The target is a YbaY family lipoprotein from an unclassified Variovorax. Its site is a patch of strands and neighbouring loops that mixes hydrophobic and charged side chains.

Target sequence: MNTTTSTDKAPALRVTGSVTFRERIALDPSAEIVVHLLDVSRMDVAAVVLAEQRIRADGRQVPFNFALSVDPARIDPRMRYNVSARILQGDKLLFISDTAYPVLTQGRGTTADLMLVRVAR

The starting binder is a 126-residue nanobody: EVQLVESGGGLVQAGDSLRLSCTASGRTFGIVAMAWFRQAPGKEREFVSVILPARGRTDYADSVRGRFSISADSAKNTVYLQMNSLKPEDTAVYYCAVSELVIPLNYFGRGSVDHWGQGTQVTVSS

Here is the predicted structure of the unmutated complex.
């Protein structure tokens, strides 16, 4: 008995962690924290967004916890995966991750704690 | 839709300098990175330089490091490439490029690009 859909999706691989910044800035409730899991293995091929979570601030402030789920079959142990994030308010980019946060392969775990930097004005 | 307009190309002598510029217009608020690529005749389009305008962080291809300098004016949605000590092997069509995805700069490449300019020719004679 092999249920193709359920077997393929369970169990999901989880990449978890937090998004924060050092500035003492309160986020508007409408701000969005967008977290991506990316395949960044090759520079000459499009980065693949393997998972995305969007978190609305809704009156909360940093840190924000995230949990990304990805099919383990999409993870090749020889490839490179990164977590990135940004914080948006309407059309304005407020914060970005500007350093690498490698996960899953190359000796890395399943957790990333992102320190975002403020977009210069 | 994002439109990219390059300028500043031309014919120069080896050892000369040239400054390229590119201005983005349209739906520019999603642009995270701006970059330059080049394509010599018979070759693939190759990475030259990238900048995160929000933070001024940059990276360069090894072949141009120390000779080329990328900069940006975020208020004008404009990226510049200052090309010093030009060599005949720098002859190419130079393309402005932008990315709307947050990718660490050390992984930035041709696949990271969401919009391309039409290109400007740079020719360096001996």
């Amino acid at each position: 008995m092999n249920t193709t859909t359920s077997t393929d999706k369970a169990p999901a691989l989880r990449v978890t962690g937090s998004v924060t910044f050092r500035e003492r800035i309160a986020l508007d409730p409408s701000a969005e924290i967008v977290v991506h899991l990316l395949d960044v293995s090759r520079m000459d091929v499009a980065a693949v967004v393997l998972a995305e979570q969007r978190i609305r601030a809704d009156g909360r402030q940093v840190p924000f916890n995230f949990a990304l789920s990805v099919d383990p079959a999409r993870i090749d142990p020889r490839m490179r995966y990164n977590v990135s994030a940004r914080i948006l308010q309407g059309d304005k980019l407020l914060f970005i991750s500007d350093t690498a946060y490698p996960v899953l392969t190359q000796g890395r775990g399943t957790t990333a704690d992102l320190m975002l930097v403020r977009v210069a004005r | 839709e994002v439109q990219l307009v390059e300028s500043g190309g031309g014919l120069v002598q080896a050892g000369d300098s040239l400054r390229l510029s590119c201005t983005a217009s349209g739906r520019t608020f999603g642009i995270v990175a701006m970059a330059w690529f080049r394509q010599a005749p018979g070759k693939e389009r190759e990475f030259v330089s990238v900048i995160l305008p929000a933070r001024g962080r940059t990276d360069y291809a090894d072949s141009v490091r120390g000779r080329f300098s990328i900069s940006a004016d975020s208020a004008k949605n404009t990226v510049y490439l200052q090309m010093n000590s030009l060599k005949p092997e720098d002859t190419a069509v130079y393309y402005c490029a932008v990315s709307e995805l947050v990718i660490p700069l050390n992984y930035f490449g041709r696949g990271s690009v969401d919009h391309w300019g039409q290109g400007t020719q740079v020719t360096v004679s001996s």

All structures and binding outcomes here are computed predictions, and none is measured. Numbering is sequential along each chain and follows no antibody scheme.

Initially, the binder's CDR3 loop lies across target strand residues N82, S84 and R86 and reaches the loop around M43. CDR2 meets target D98 and V117 to A120, while CDR1 touches D91.

## Candidate 1: L52Y

The L52Y variant of the binder is predicted to lose affinity. In the reference, currently the starting design, L52 in CDR2 rests against target D98. Tyrosine may be too bulky here, but the variant has no reliable pose to confirm that.

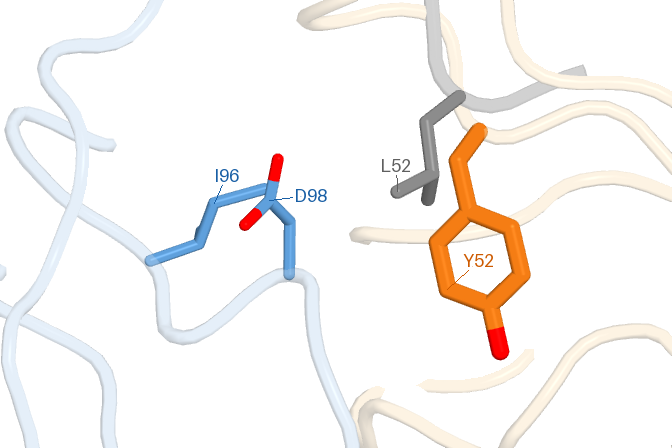
L52Y, with the old side chain gray, the new one orange and target I96 and D98 blue. Each close-up shows one of several predicted models, with close polar atoms joined by dashes; a bond that most other predictions lack is treated as absent in the text.

## Candidate 2: R55Q

The R55Q variant is expected to lose affinity for the target. R55 in CDR2 contacts target V117 and hydrogen bonds to the R118 backbone. Glutamine's placement is uncertain; it may lack the reach, or the positive charge that suits nearby target D98.

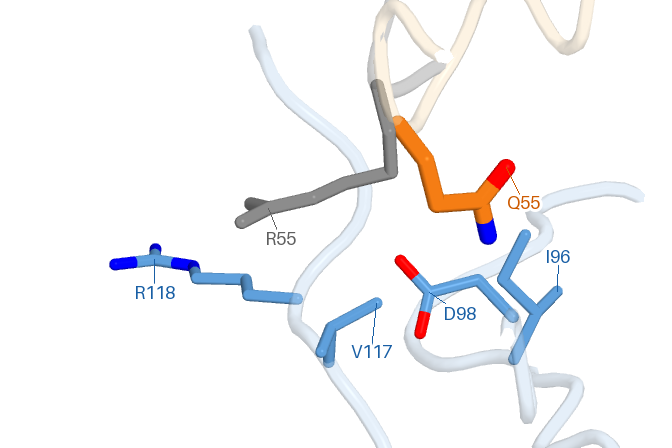
R55Q overlaid on the reference pose, with target I96, D98, V117 and R118.

## Candidate 3: Y107N

Introduced into this binder, Y107N impairs predicted binding. Y107 in CDR3 lies against target V40, R80 and N82. The new contacts are unresolved, but asparagine probably cannot cover the same surface as the ring.

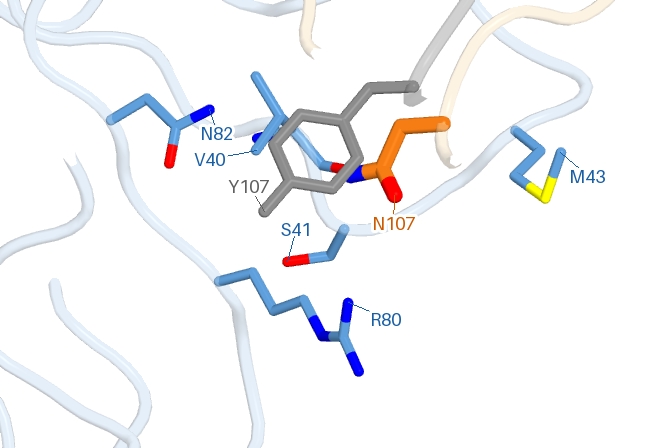
Y107N beside target V40, S41, M43, R80 and N82.

## Candidate 4: V102S and Y107Q

With V102S and Y107Q, computed affinity falls. V102 in CDR3 sits against target S84 and R86, and its backbone hydrogen bonds to S84. Both swaps remove nonpolar surface, a plausible cost, though no dependable pose emerges and neither can be blamed alone.

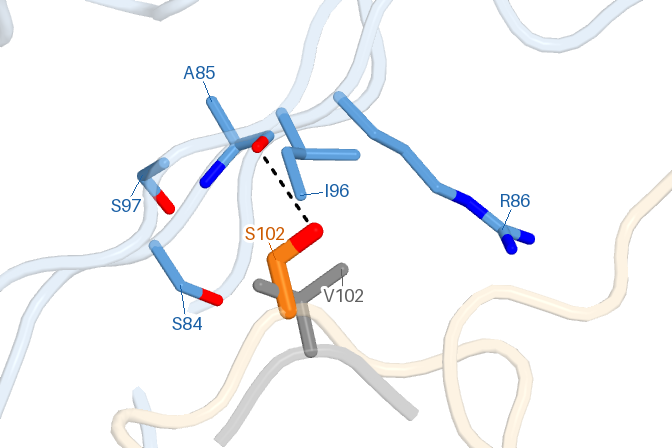
V102S among target S84, A85, R86, I96 and S97.

## Candidate 5: V102E and Y107M

With V102E and Y107M in place, the target is predicted to be engaged worse than by the reference. The pose is uncertain. A charge in valine's packed position, the missing ring beside target V40 and R80, or both could be responsible.

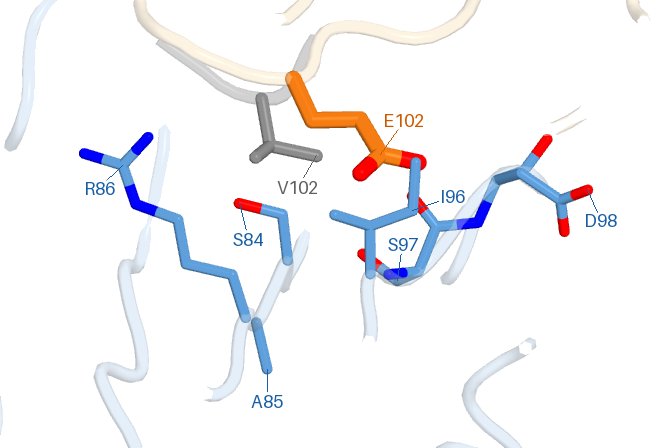
V102E overlaid on the reference pose, near target S84, R86, I96 and D98.

## Candidate 6: G111Y

The takeaway for G111Y is that modelled binding deteriorates. G111 in CDR3 shares a backbone hydrogen bond with target M43. The variant cannot be placed reliably, and such a close approach may leave no room for a ring.

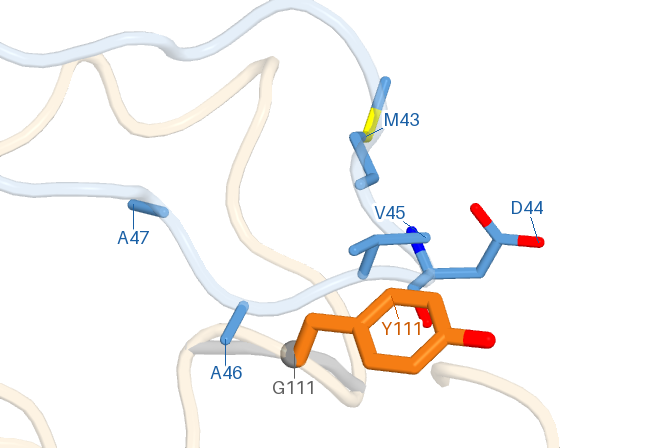
G111Y overlaid on the reference pose, against target M43 to A47.

## Candidate 7: N106E

The N106E variant gains a great deal of predicted affinity. This CDR3 position only grazes target M43 and A100 before and after, while binder Y107 loses its contact with target N82. The contacts do not explain the gain. This candidate becomes the reference.

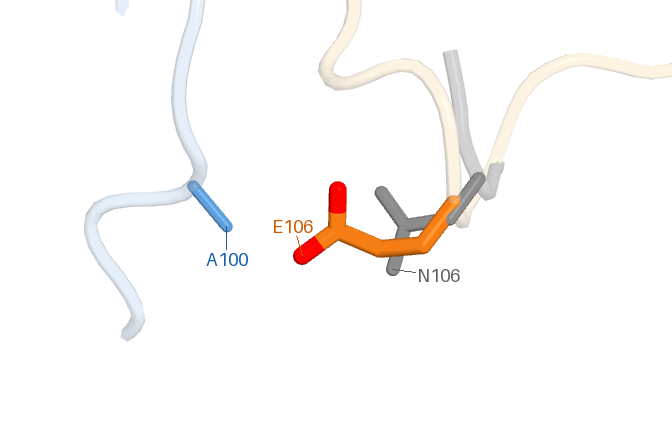
N106E beside target A100.

## Candidate 8: L52M and F108Q

The variant with L52M and F108Q is expected to lose much of the reference's affinity. Binder L52 leans on target D98, and F108 in CDR3 just brushes M43; neither replacement is placed with confidence. F108 might support its own loop, but the two effects cannot be separated.

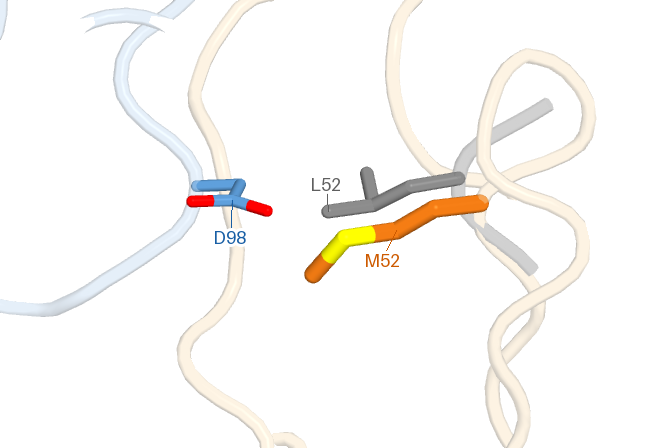
L52M beside target D98.

## Candidate 9: E100L

Introduced into the reference, E100L severely impairs predicted binding. E100 in CDR3 hydrogen bonds to target R86 through its backbone, which leucine could also do. With no trustworthy pose, a change in loop shape or lost attraction to R86 remains conjecture.

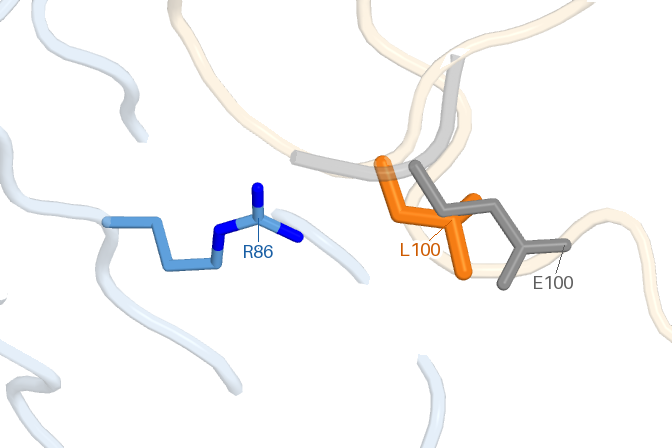
E100L beside target R86.

## Candidate 10: L101F

With L101F, computed affinity falls sharply. L101 in CDR3 makes a hydrophobic contact with target V49. Phenylalanine's contacts are undetermined, but since it is also hydrophobic, its larger, flatter shape is the likelier problem.

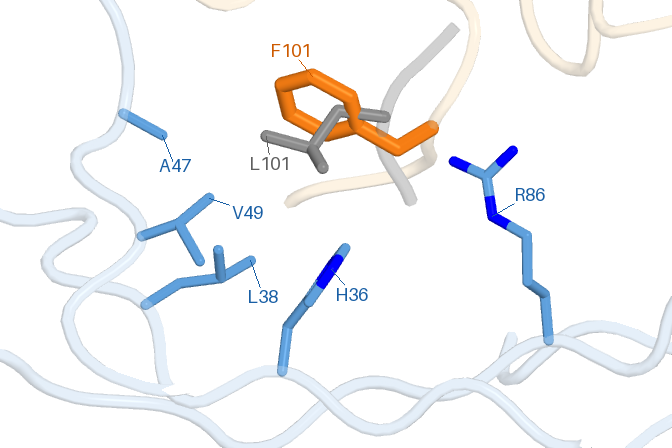
L101F overlaid on the reference pose, with target H36, L38, A47, V49 and R86.

## Candidate 11: R110Q

With R110Q in place, modelled engagement of the target is far worse. In the reference, R110 in CDR3 lies against target D44, forms a salt bridge with it and shares a backbone hydrogen bond with M43. The variant has no settled pose, but neutral glutamine cannot keep the salt bridge, which may explain the loss.

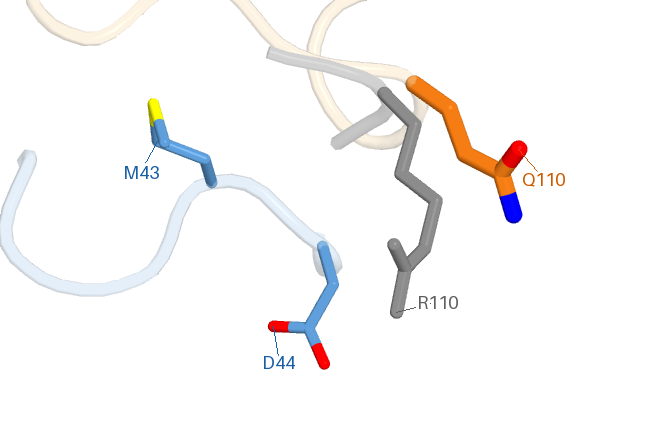
R110Q beside target M43 and D44.

## Candidate 12: G111A

For G111A, the prediction is that binding deteriorates badly. The backbone bond to target M43 cannot be confirmed in the uncertain pose. Since both alanine and tyrosine do poorly, the position probably needs glycine's small size or backbone freedom.

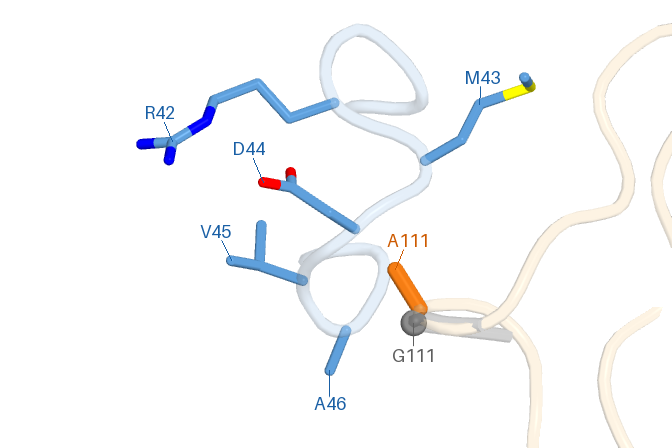
G111A overlaid on the reference pose, against target R42 to A46.

## Candidate 13: A33L and E100L

The variant with A33L and E100L gains predicted affinity. Binder L100 keeps the backbone hydrogen bond to target R86, and position 33 in CDR1 has no lasting target contact either way. E100L alone does far worse against the same reference, so A33L changes its effect, perhaps through packing within the binder. A33L alone is untested. Both swaps join N106E in the reference.

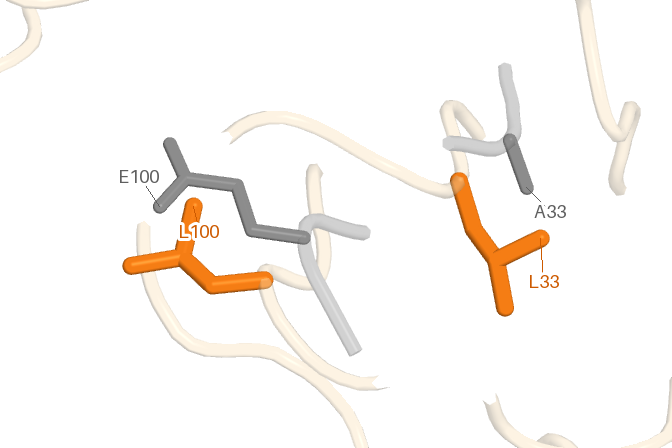
E100L and A33L, with no target residue close enough to draw.

## Candidate 14: F29K

The F29K variant is expected to lose substantial affinity. F29 in CDR1 rests on target D91. Lysine could in principle pair with that aspartate, yet no convincing pose results. An opposite charge nearby appears insufficient to make the swap useful.

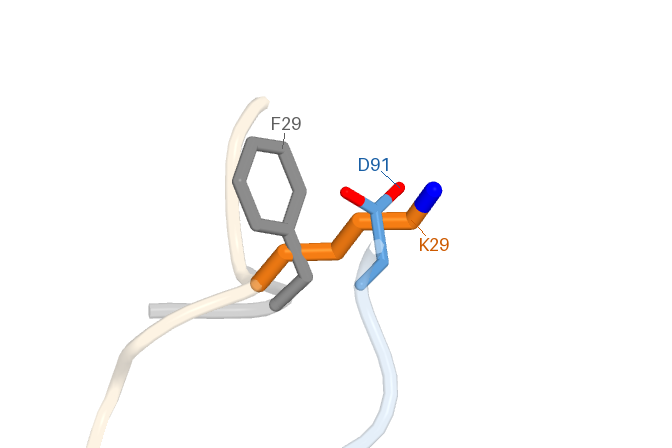
F29K overlaid on the reference pose, beside target D91.

## Candidate 15: R57W

In this binder, R57W greatly impairs computed binding. R57 in CDR2 holds target D98 through packing, a salt bridge and a hydrogen bond to its backbone. Tryptophan's position is unclear, and a rigid, neutral ring is unlikely to reproduce that combination.

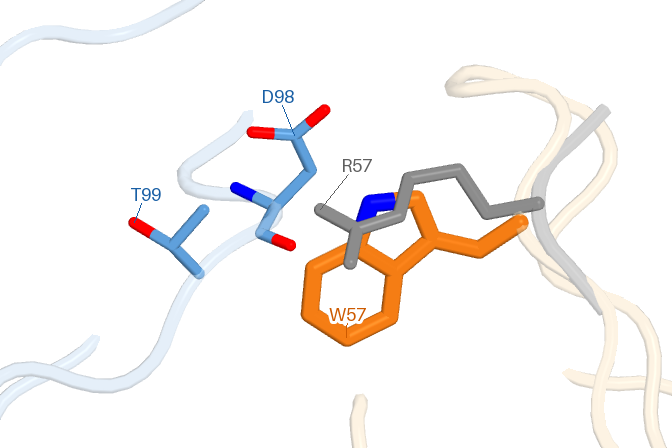
R57W overlaid on the reference pose, beside target D98 and T99.

## Candidate 16: G30H and A54V

With G30H and A54V, predicted affinity stays about where it was. Position 30 in CDR1 skims target R86 either way. In CDR2, V54 keeps alanine's contact with target V119 and backbone bond with A120, and also reaches L93 and I96. Despite this added hydrophobic contact, the pair brings no net benefit and is not kept.

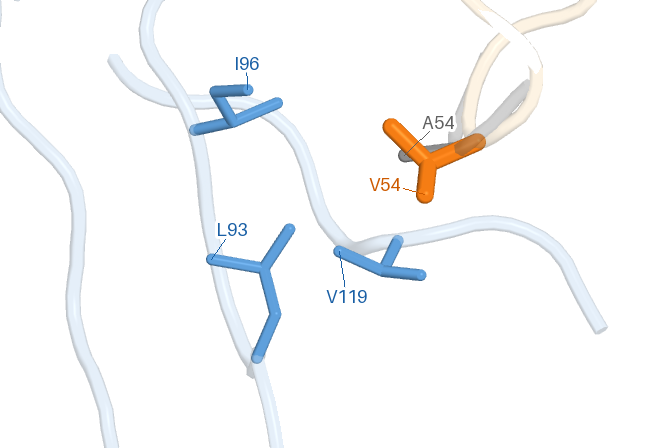
A54V beside target L93, I96 and V119.

## Candidate 17: D114T

With D114T in place, the target is predicted to be engaged better than by the reference. Neither residue at this CDR3 position touches the target consistently. Elsewhere, binder P104 gains contact with target N82 and binder L101 loses V49, suggesting an indirect effect on how the loop sits. The swap is carried forward.

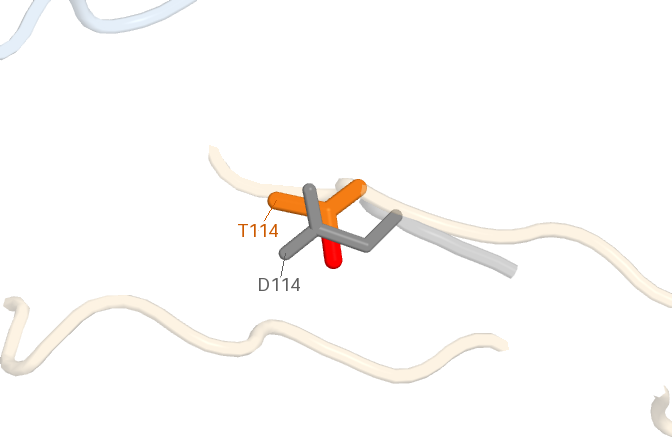
D114T, with no target residue close enough to draw.

## Candidate 18: F29N

The takeaway for F29N is that modelled binding holds roughly steady. Asparagine still rests on target D91, and binder R55 gains contact with target D98. The ring therefore seems dispensable, which points to lysine's length or charge as the trouble with F29K. The reference is unchanged.

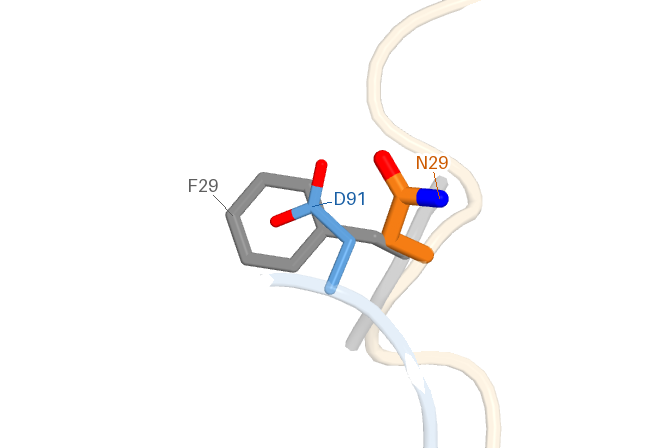
F29N beside target D91.

## What this target wants

The best design is candidate 17, carrying A33L, E100L, N106E and D114T. It is predicted to bind far better than the start, with a confidently modelled interface.

Final sequence: EVQLVESGGGLVQAGDSLRLSCTASGRTFGIVLMAWFRQAPGKEREFVSVILPARGRTDYADSVRGRFSISADSAKNTVYLQMNSLKPEDTAVYYCAVSLLVIPLEYFGRGSVTHWGQGTQVTVSS

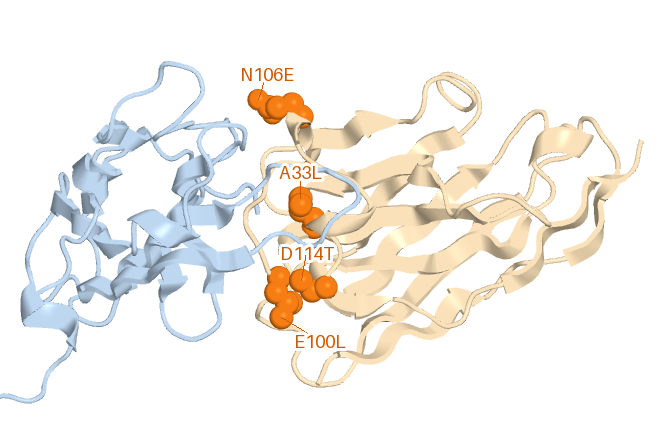
The final complex, with the target pale blue, the binder pale orange and side chains that differ from the start as orange spheres.

The predictions favor arginines facing the target's aspartates: binder R55 and R57 both form salt bridges with D98 in the final model, and R110 lies against D44. In CDR3 they favor glycine at 111, whose backbone bonds to target M43 and A47, and tyrosine at 107, covering V40, R80, N82 and A100. Binder V102 and P104 supply compact nonpolar packing, although V102 is only changed in pairs and P104 is never varied.

The predicted gains come from positions with little side-chain contact to the target: glutamate at 106, threonine at 114, and leucines at 33 and 100 together. Binder position 29 accepts phenylalanine or asparagine, and 54 tolerates valine, at least alongside G30H.

The predictions argue against replacing the interface arginines with neutral residues, adding a side chain at 111, removing the ring at 107 or introducing one at 52 or 101. They also disfavor lysine at 29, the L52M and F108Q pair, and E100L without A33L.